The target is a putative pre-16S rRNA nuclease from bacteria.

Target sequence: MPAYTGRVLGIDYGDTRTGLAISDVTGFLASGIGTIEAAGDRALIRKIKEEIEARGVGLVVVGDPINMNGTRGPRSEKARAFAEKLHAATGLPVVLEDERCTTMSAHAILDETDTRRKKRKAVIDTLSAQIILQNFLDRIKRQ

Starting minibinder sequence: DEEELALRRLANKANIIMTLLRVYYDDVTEGDADEFIEMVIEEAKRDPRIRRGISFKELNRLAKEFLREKR

Predicted structure:
Amino acid sequence: MPAYTGRVLGIDYGDTRTGLAISDVTGFLASGIGTIEAAGDRALIRKIKEEIEARGVGLVVVGDPINMNGTRGPRSEKARAFAEKLHAATGLPVVLEDERCTTMSAHAILDETDTRRKKRKAVIDTLSAQIILQNFLDRIKRQ
Amino acid sequence: DEEELALRRLANKANIIMTLLRVYYDDVTEGDADEFIEMVIEEAKRDPRIRRGISFKELNRLAKEFLREKR
Repeated sequence: MPAYTGRVLGIDYGDTRTGLAISDVTGFLASGIGTIEAAGDRALIRKIKEEIEARGVGLVVVGDPINMNGTRGPRSEKARAFAEKLHAATGLPVVLEDERCTTMSAHAILDETDTRRKKRKAVIDTLSAQIILQNFLDRIKRQ
Repeated sequence: DEEELALRRLANKANIIMTLLRVYYDDVTEGDADEFIEMVIEEAKRDPRIRRGISFKELNRLAKEFLREKR
């Protein structure tokens, strides 16, 4: 676990839409802060750097969508490559969070609660980022 | 300890619900979310059933009631 100061930013990386979440200053709760649509990684990283600056972020967590059998599929490879680019661009520590370790599913939560079909894709991406970040925060608190 | 972890998990579930409601309703604020989370944590201290297993469906219902009563 790298040393850091400041808030933690959670990222659910996607080709089209990327979900974001932010920790409170104490690392207790993660809150979804929206979805970015960007054409390519360069534009996406630029927008993320703005969030990093505005919110005082010192650590970034990127979800790693490893296949359930433990192999890396195309999504995992893209997320890992993105994390490397983000580290290079920001100088911040960027860690990957294994998405198989979460106990919650954005889809399951929406199925339980959601009576509206509008905004479902954006809500899924934002909520997924929140779940990823919260799982990370809970895990490091138990160390 | 086990109680602290259970309350932390509950706070997270309540925060998820309020995040969803803030996406769907423009007039739900971060302050509303903070107040709801505090209310749920206090209820859980008095009722272990809330602490151990309250569903997202039930939390969503409580959150909507909470918001309705504030108005």

All structures and effects on binding described here are computational predictions, not measurements.

The first mutant is Y25→T/F56→R. In the starting design, the initial baseline, loop residue Y25 only grazes target R116, while F56 in helix 4 rests against target M104, I109 and E112. With these changes in place, predicted binding is weaker than for the baseline. T25 makes no lasting contact. R56 forms a salt bridge with E112 but leaves M104, and the backbone hydrogen bonds from binder positions 56 and 57 to E112 disappear. The ion pair may be poor compensation, though either change could be responsible.

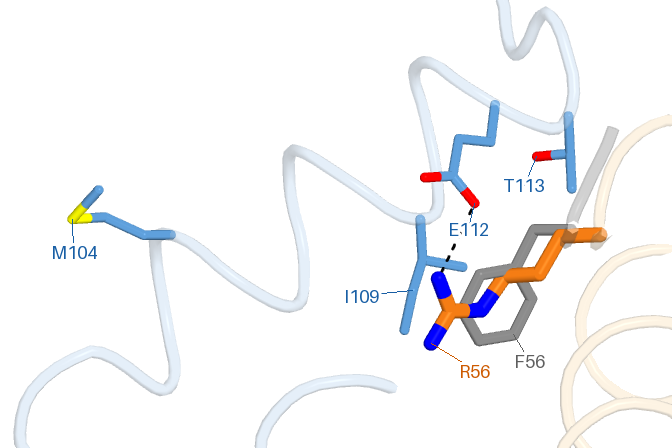
F56→R beside target M104, I109, E112 and T113, with the old side chain in gray, the new one in orange and target residues in blue. Throughout, dashed lines are the polar contacts of just the one model drawn; the description keeps to bonds found in a majority of the models.

R8→S/F56→L pairs another change at F56 with one in helix 1, where R8 forms a salt bridge with target D138 and hydrogen-bonds to the backbone of target G27 and F28. Following these changes, predicted binding is greatly reduced. S8 still touches F28 but loses the polar contacts, probably because it is short and uncharged. L56, like arginine, gives up M104 and the backbone bond to E112, so both ends of the interface suffer.

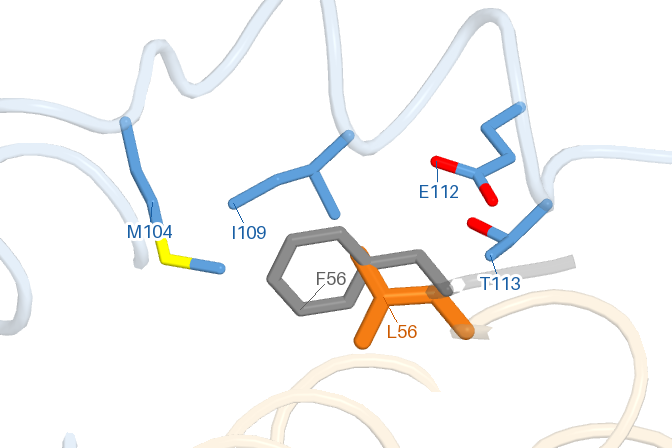
F56→L with target M104, I109, E112 and T113.

L5→F/Y24→R alters both ends of helix 1. L5 hardly reaches target R142, while Y24 hydrogen-bonds to target D114 and lies against R116 and V123. The mutant is predicted to be a much worse binder. F5 finds no stable partner, and R24 only brushes target T115 and K119. This stretch of the target is rich in arginine and lysine, so another positive charge is plausibly repelled.

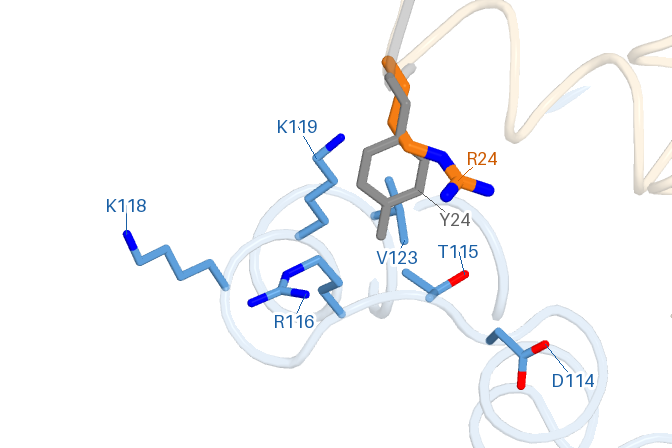
Y24→R near target D114, T115, R116, K118, K119 and V123.

Y24→E/N60→D replaces the same tyrosine along with N60 in helix 4, which touches target T113 and hydrogen-bonds to its backbone. With the pair in place, modelled binding is stronger than for the baseline. E24 forms a salt bridge with target R117, and D60 stays against T113 without the hydrogen bond. Binder R22 gains a bond to the backbone of target G32, and binder V23 reaches target T126. Added negative charge may suit the basic stretch, although the changes are not tested separately. This mutant becomes the baseline.

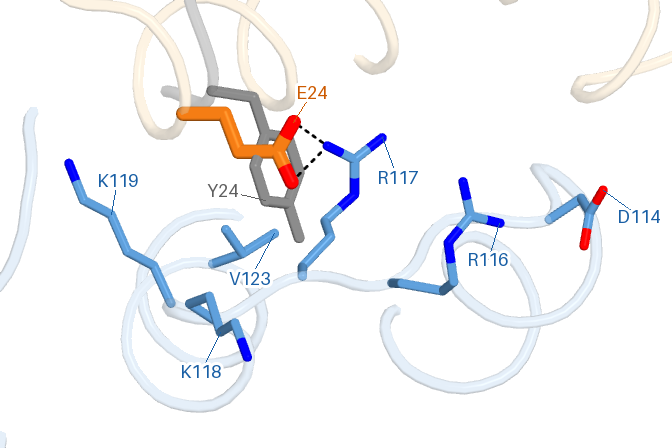
Y24→E among target D114, R116, R117, K118, K119 and V123.

I16→L/L20→F changes the hydrophobic middle of helix 1, where I16 meets target M104 and I109, and L20 meets target L110, R117 and V123. After these substitutions, predicted binding drops sharply. The binder can no longer be placed reliably on the target, so there are no new contacts to interpret. The phenyl ring may be too large for the space around L20, but the reshaped side chain at 16 could also contribute.

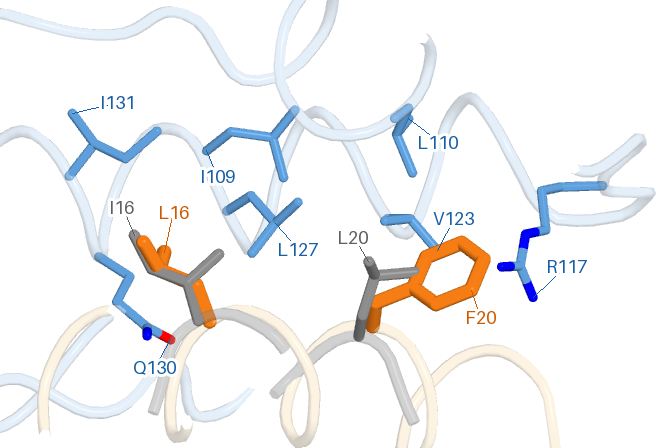
I16→L/L20→F with target I109, L110, R117, V123, L127, Q130 and I131.

In N15→K/D60→S, the original N15 lies against target L29 and hydrogen-bonds to S31 and the backbone of A30, while D60 touches target T113. This is expected to be a far worse binder. S60 keeps its contact, and K15 keeps S31 but loses L29 and A30. Further along helix 1, binder R22 and V23 let go of target G32 and T126. Lysine is probably too long to sit close to the target strand and may displace the helix.

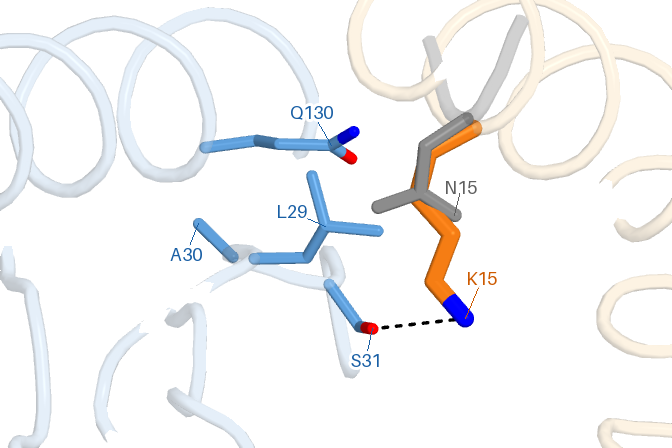
N15→K beside target L29, A30, S31 and Q130.

E24→M/F56→Y replaces the glutamate paired with target R117 and adds a hydroxyl to the ring lying on target M104, I109 and E112. With both in place, computed binding is weaker than for the baseline. Y56 keeps the phenylalanine's contacts, whereas M24 trades the salt bridge for contact with target K119. Binder R22 and V23 again lose G32 and T126. The visible differences point toward position 24, though a cost from the hydroxyl cannot be excluded.

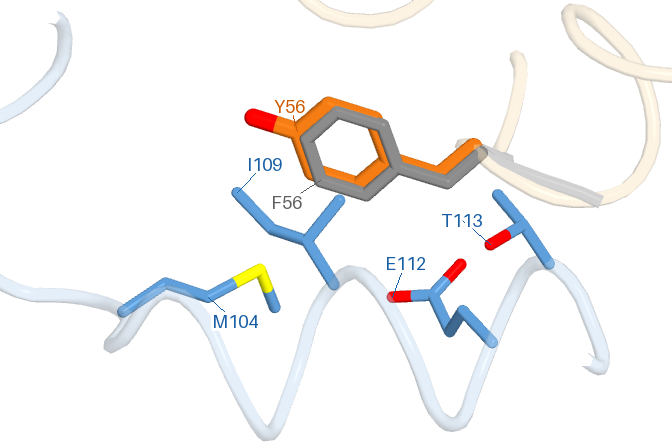
F56→Y with target M104, I109, E112 and T113.

E4→L/I16→T combines a change at E4, which has no persistent contact with the target, with one at I16, which touches target M104 and I109. Following these changes, predicted binding is essentially unaltered. L4 also stays clear of the target. T16 keeps I109, loses M104 and hydrogen-bonds to target Q130, so a polar contact may offset a hydrophobic one. The changes are not carried forward.

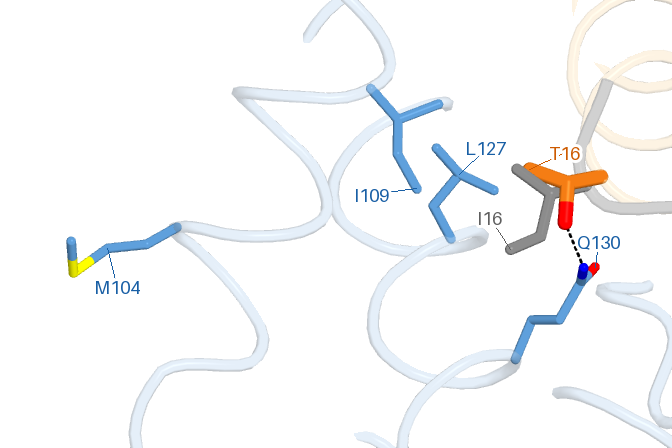
I16→T near target M104, I109, L127 and Q130.

N12→I/N15→S replaces neighboring asparagines on helix 1. N12 touches only target Q134, and N15 engages target L29, A30 and S31. The prediction is for a better binder. I12 reaches L29 and M104 as well as Q134. S15 keeps L29 and the bond to the A30 backbone, and swaps S31 for a hydrogen bond to target Q130. Binder T19 gains a bond to the backbone of target G32. Isoleucine probably covers the nonpolar patch better and serine may let the helix sit closer, but their shares cannot be separated. This mutant is the new baseline.

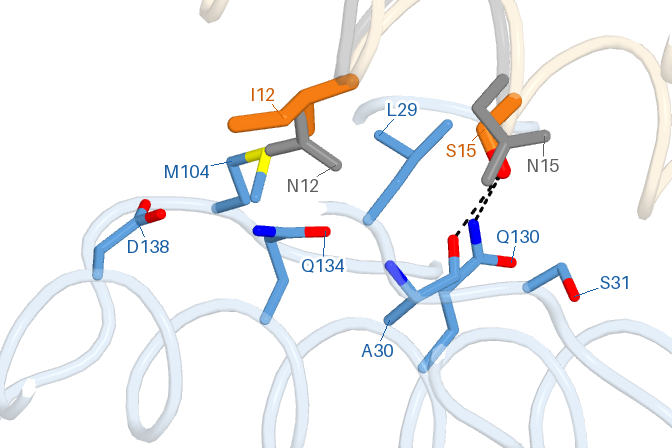
N12→I/N15→S with target L29, A30, S31, M104, Q130, Q134 and D138.

I12→Y/I16→T changes the isoleucines that together cover target L29, M104, I109, L127 and Q134. With this pair in place, predicted binding is much weaker than for the baseline. Y12 retains only Q134, and T16 again bonds to Q130 but misses M104. Binder R8 also loses its salt bridge to target D138 and its bond to the F28 backbone. Since I16→T is tolerated in the earlier background, the bulky tyrosine is the likelier cause, although stripping both positions from M104 may compound the damage.

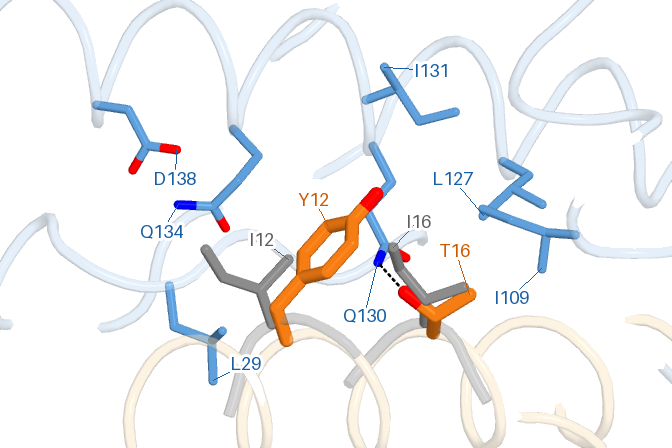
I12→Y/I16→T with target L29, I109, L127, Q130, I131, Q134 and D138.

I12→L/E24→Y exchanges the isoleucine on target L29, M104 and Q134 for its isomer and restores tyrosine at 24. In this baseline, E24 only skims target R116, K118, K119 and V123. Following the changes, modelled binding is reduced. L12 has the same partners as isoleucine, and Y24 touches target K119 and hydrogen-bonds to T115. Binder R22 and V23 lose target G32 and T126. The contacts at the changed positions do not explain the decline.

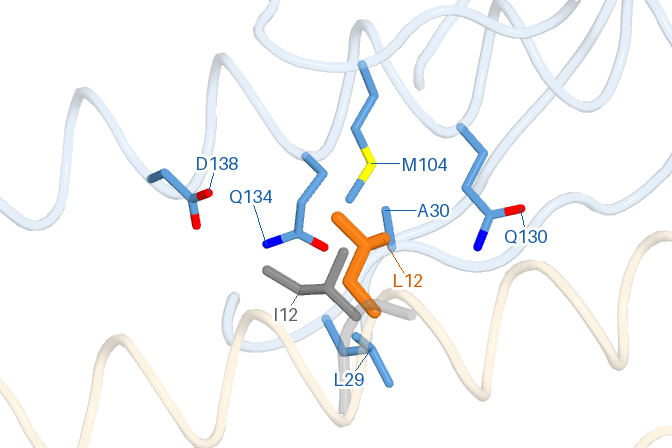
I12→L beside target L29, A30, M104, Q130, Q134 and D138.

T19→Y/E24→Y again replaces the loosely engaged E24, this time with T19, which hydrogen-bonds to target Q130 and the G32 backbone. The mutant is predicted to be a far worse binder. Y19 bonds to target T126 in place of those partners, and Y24 lies against target K118 and K119. Binder V23 comes away from target A122 and T126, and binder R22 from G32. A large ring at 19 probably wedges the helix outward.

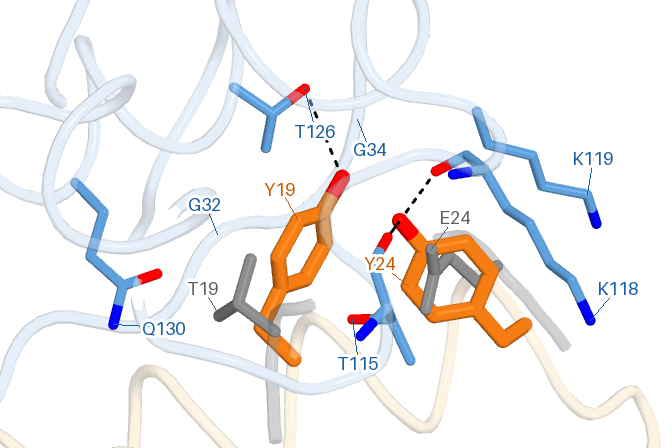
T19→Y/E24→Y with target G32, G34, T115, K118, K119, T126 and Q130.

T19→Y/V23→Y repeats the change at T19 and enlarges V23, which nestles against target A122, V123 and T126. With both tyrosines in place, predicted binding falls far below the baseline. Y19 touches G32, V123 and T126 but makes no hydrogen bonds, and Y23 shifts from T126 toward target K119. Both mutants carrying Y19 fare badly, suggesting that this site needs a small polar residue. The effect of Y23 alone is unclear.

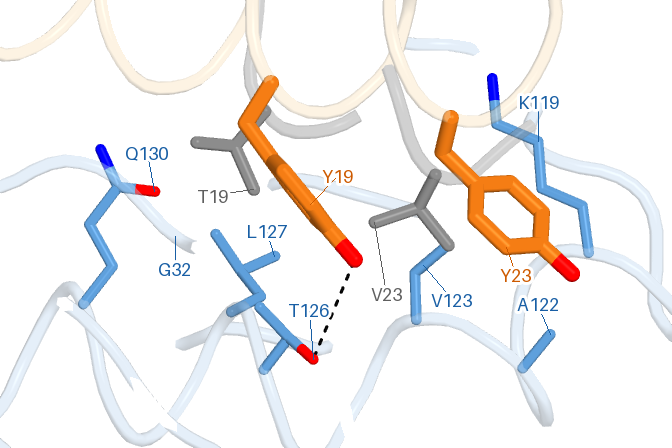
T19→Y/V23→Y with target G32, K119, A122, V123, T126, L127 and Q130.

S15→P/R22→Y changes residues that hydrogen-bond to the target backbone, S15 at A30 and R22 at G32. S15 also touches target L29 and bonds to Q130. After these changes, computed binding is greatly reduced. P15 keeps only a bond from its own backbone to Q130, and Y22 rests on target I33. Binder I12 and I37 both lose L29. Proline lacks serine's hydroxyl and tends to distort helices, which could explain the wider loss.

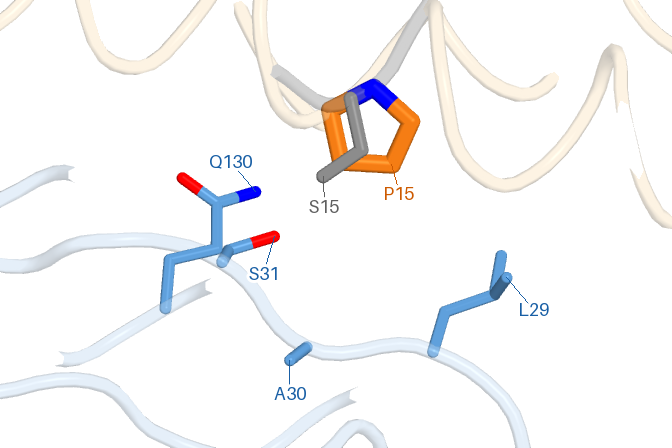
S15→P near target L29, A30, S31 and Q130.

E24→Y/K57→A replaces residues with only marginal contacts, E24 near target R116, K118, K119 and V123, and K57 in helix 4 near target E112 and T113. The change is predicted to be roughly neutral. Y24 settles against target T115, K119 and V123, A57 remains marginal, and binder R22 loses its bond to target G32. Unless the effects cancel, tyrosine at 24 costs little here, which points to I12→L and T19→Y as the liabilities in the earlier pairings with it. The baseline stays.

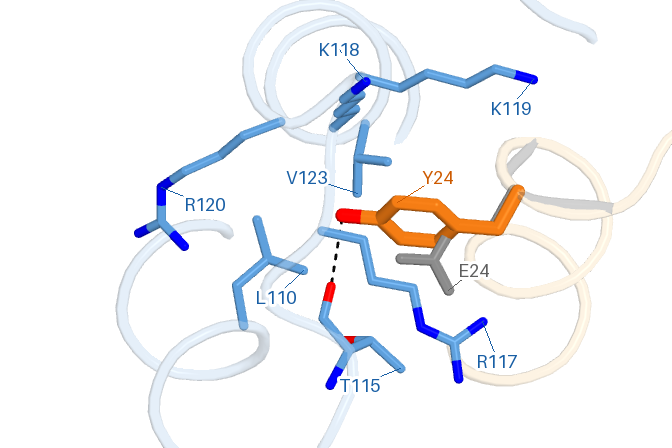
E24→Y among target L110, T115, R117, K118, K119, R120 and V123.

D26→Q/D60→N neutralizes loop residue D26, which forms a salt bridge with target K119, and D60, which touches target T113 close to the like-charged D114. With these in place, predicted binding is about the same as for the baseline. Q26 drifts out of contact, while N60 stays on T113. Relief of repulsion may balance the lost salt bridge, or neither exposed charge may matter much. Neither change is kept.

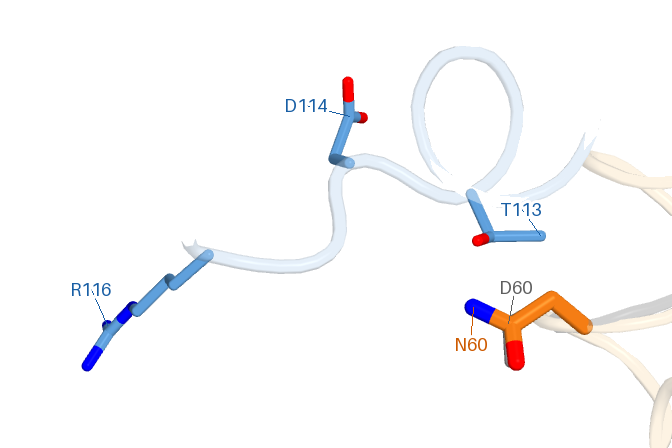
D60→N with target T113, D114 and R116.

I12→L/I16→W returns to I12, on target L29, M104 and Q134, and I16, on target M104, I109 and L127. Following these changes, predicted binding is reduced. W16 keeps its predecessor's partners and adds target Q130, but L12 loses M104, and binder R8 loses its bond to the backbone of target F28. Both mutants with L12 rank lower, so isoleucine's shape may matter at 12, and the tryptophan need not be at fault.

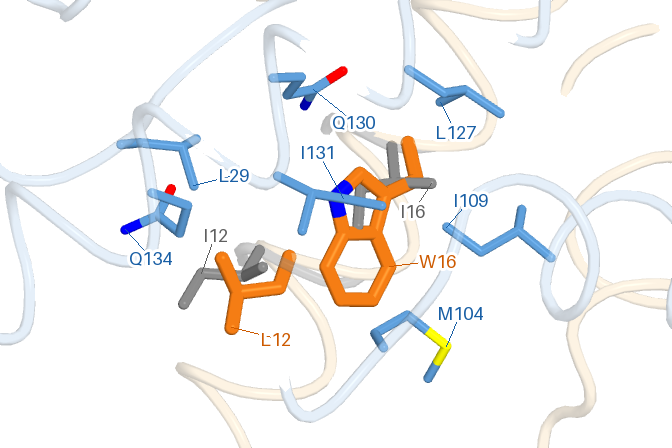
I12→L/I16→W with target L29, M104, I109, L127, Q130, I131 and Q134.

The best design overall carries N12→I/N15→S/Y24→E/N60→D. It is predicted to bind far better than the starting design, and its interface is modelled with confidence.

Final sequence: DEEELALRRLAIKASIIMTLLRVEYDDVTEGDADEFIEMVIEEAKRDPRIRRGISFKELDRLAKEFLREKR

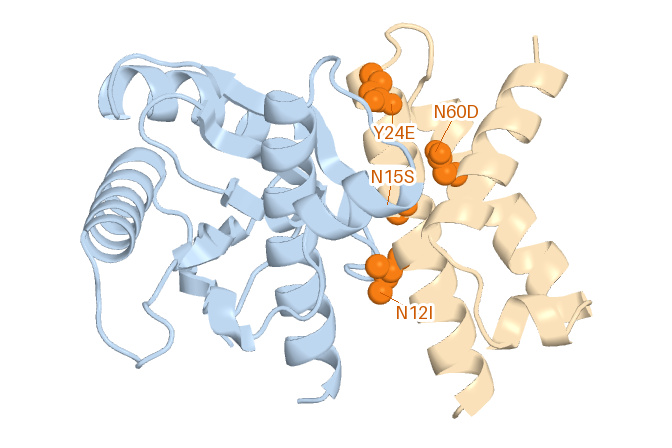
The final complex, with the target in pale blue, the binder in pale orange and side chains that differ from the start as orange spheres.

Against this target, the predictions favor a close-fitting helix 1 with medium-sized aliphatic side chains along one face. Binder I12 covers target L29 and M104, binder I16 meets M104, I109 and L127, binder L20 meets L110 and V123, and binder V23 meets A122, V123 and T126. Position 12 appears to prefer isoleucine, while 16 can accept threonine in at least one background. Beside this ridge, small hydroxyl-bearing residues at binder positions 15 and 19 suit target Q130 and the backbone of A30 and G32.

The predictions also favor keeping binder R8 against target F28 and D138, and binder F56 against target I109 and E112. Binder positions 24, 26, 57 and 60 look more forgiving, with glutamate or tyrosine both workable at 24. Since every mutant combines changes, the cautions are inferences: avoid aromatic rings at 12, 19 and 20, lysine or proline at 15, and arginine at 24, where the target is already positively charged.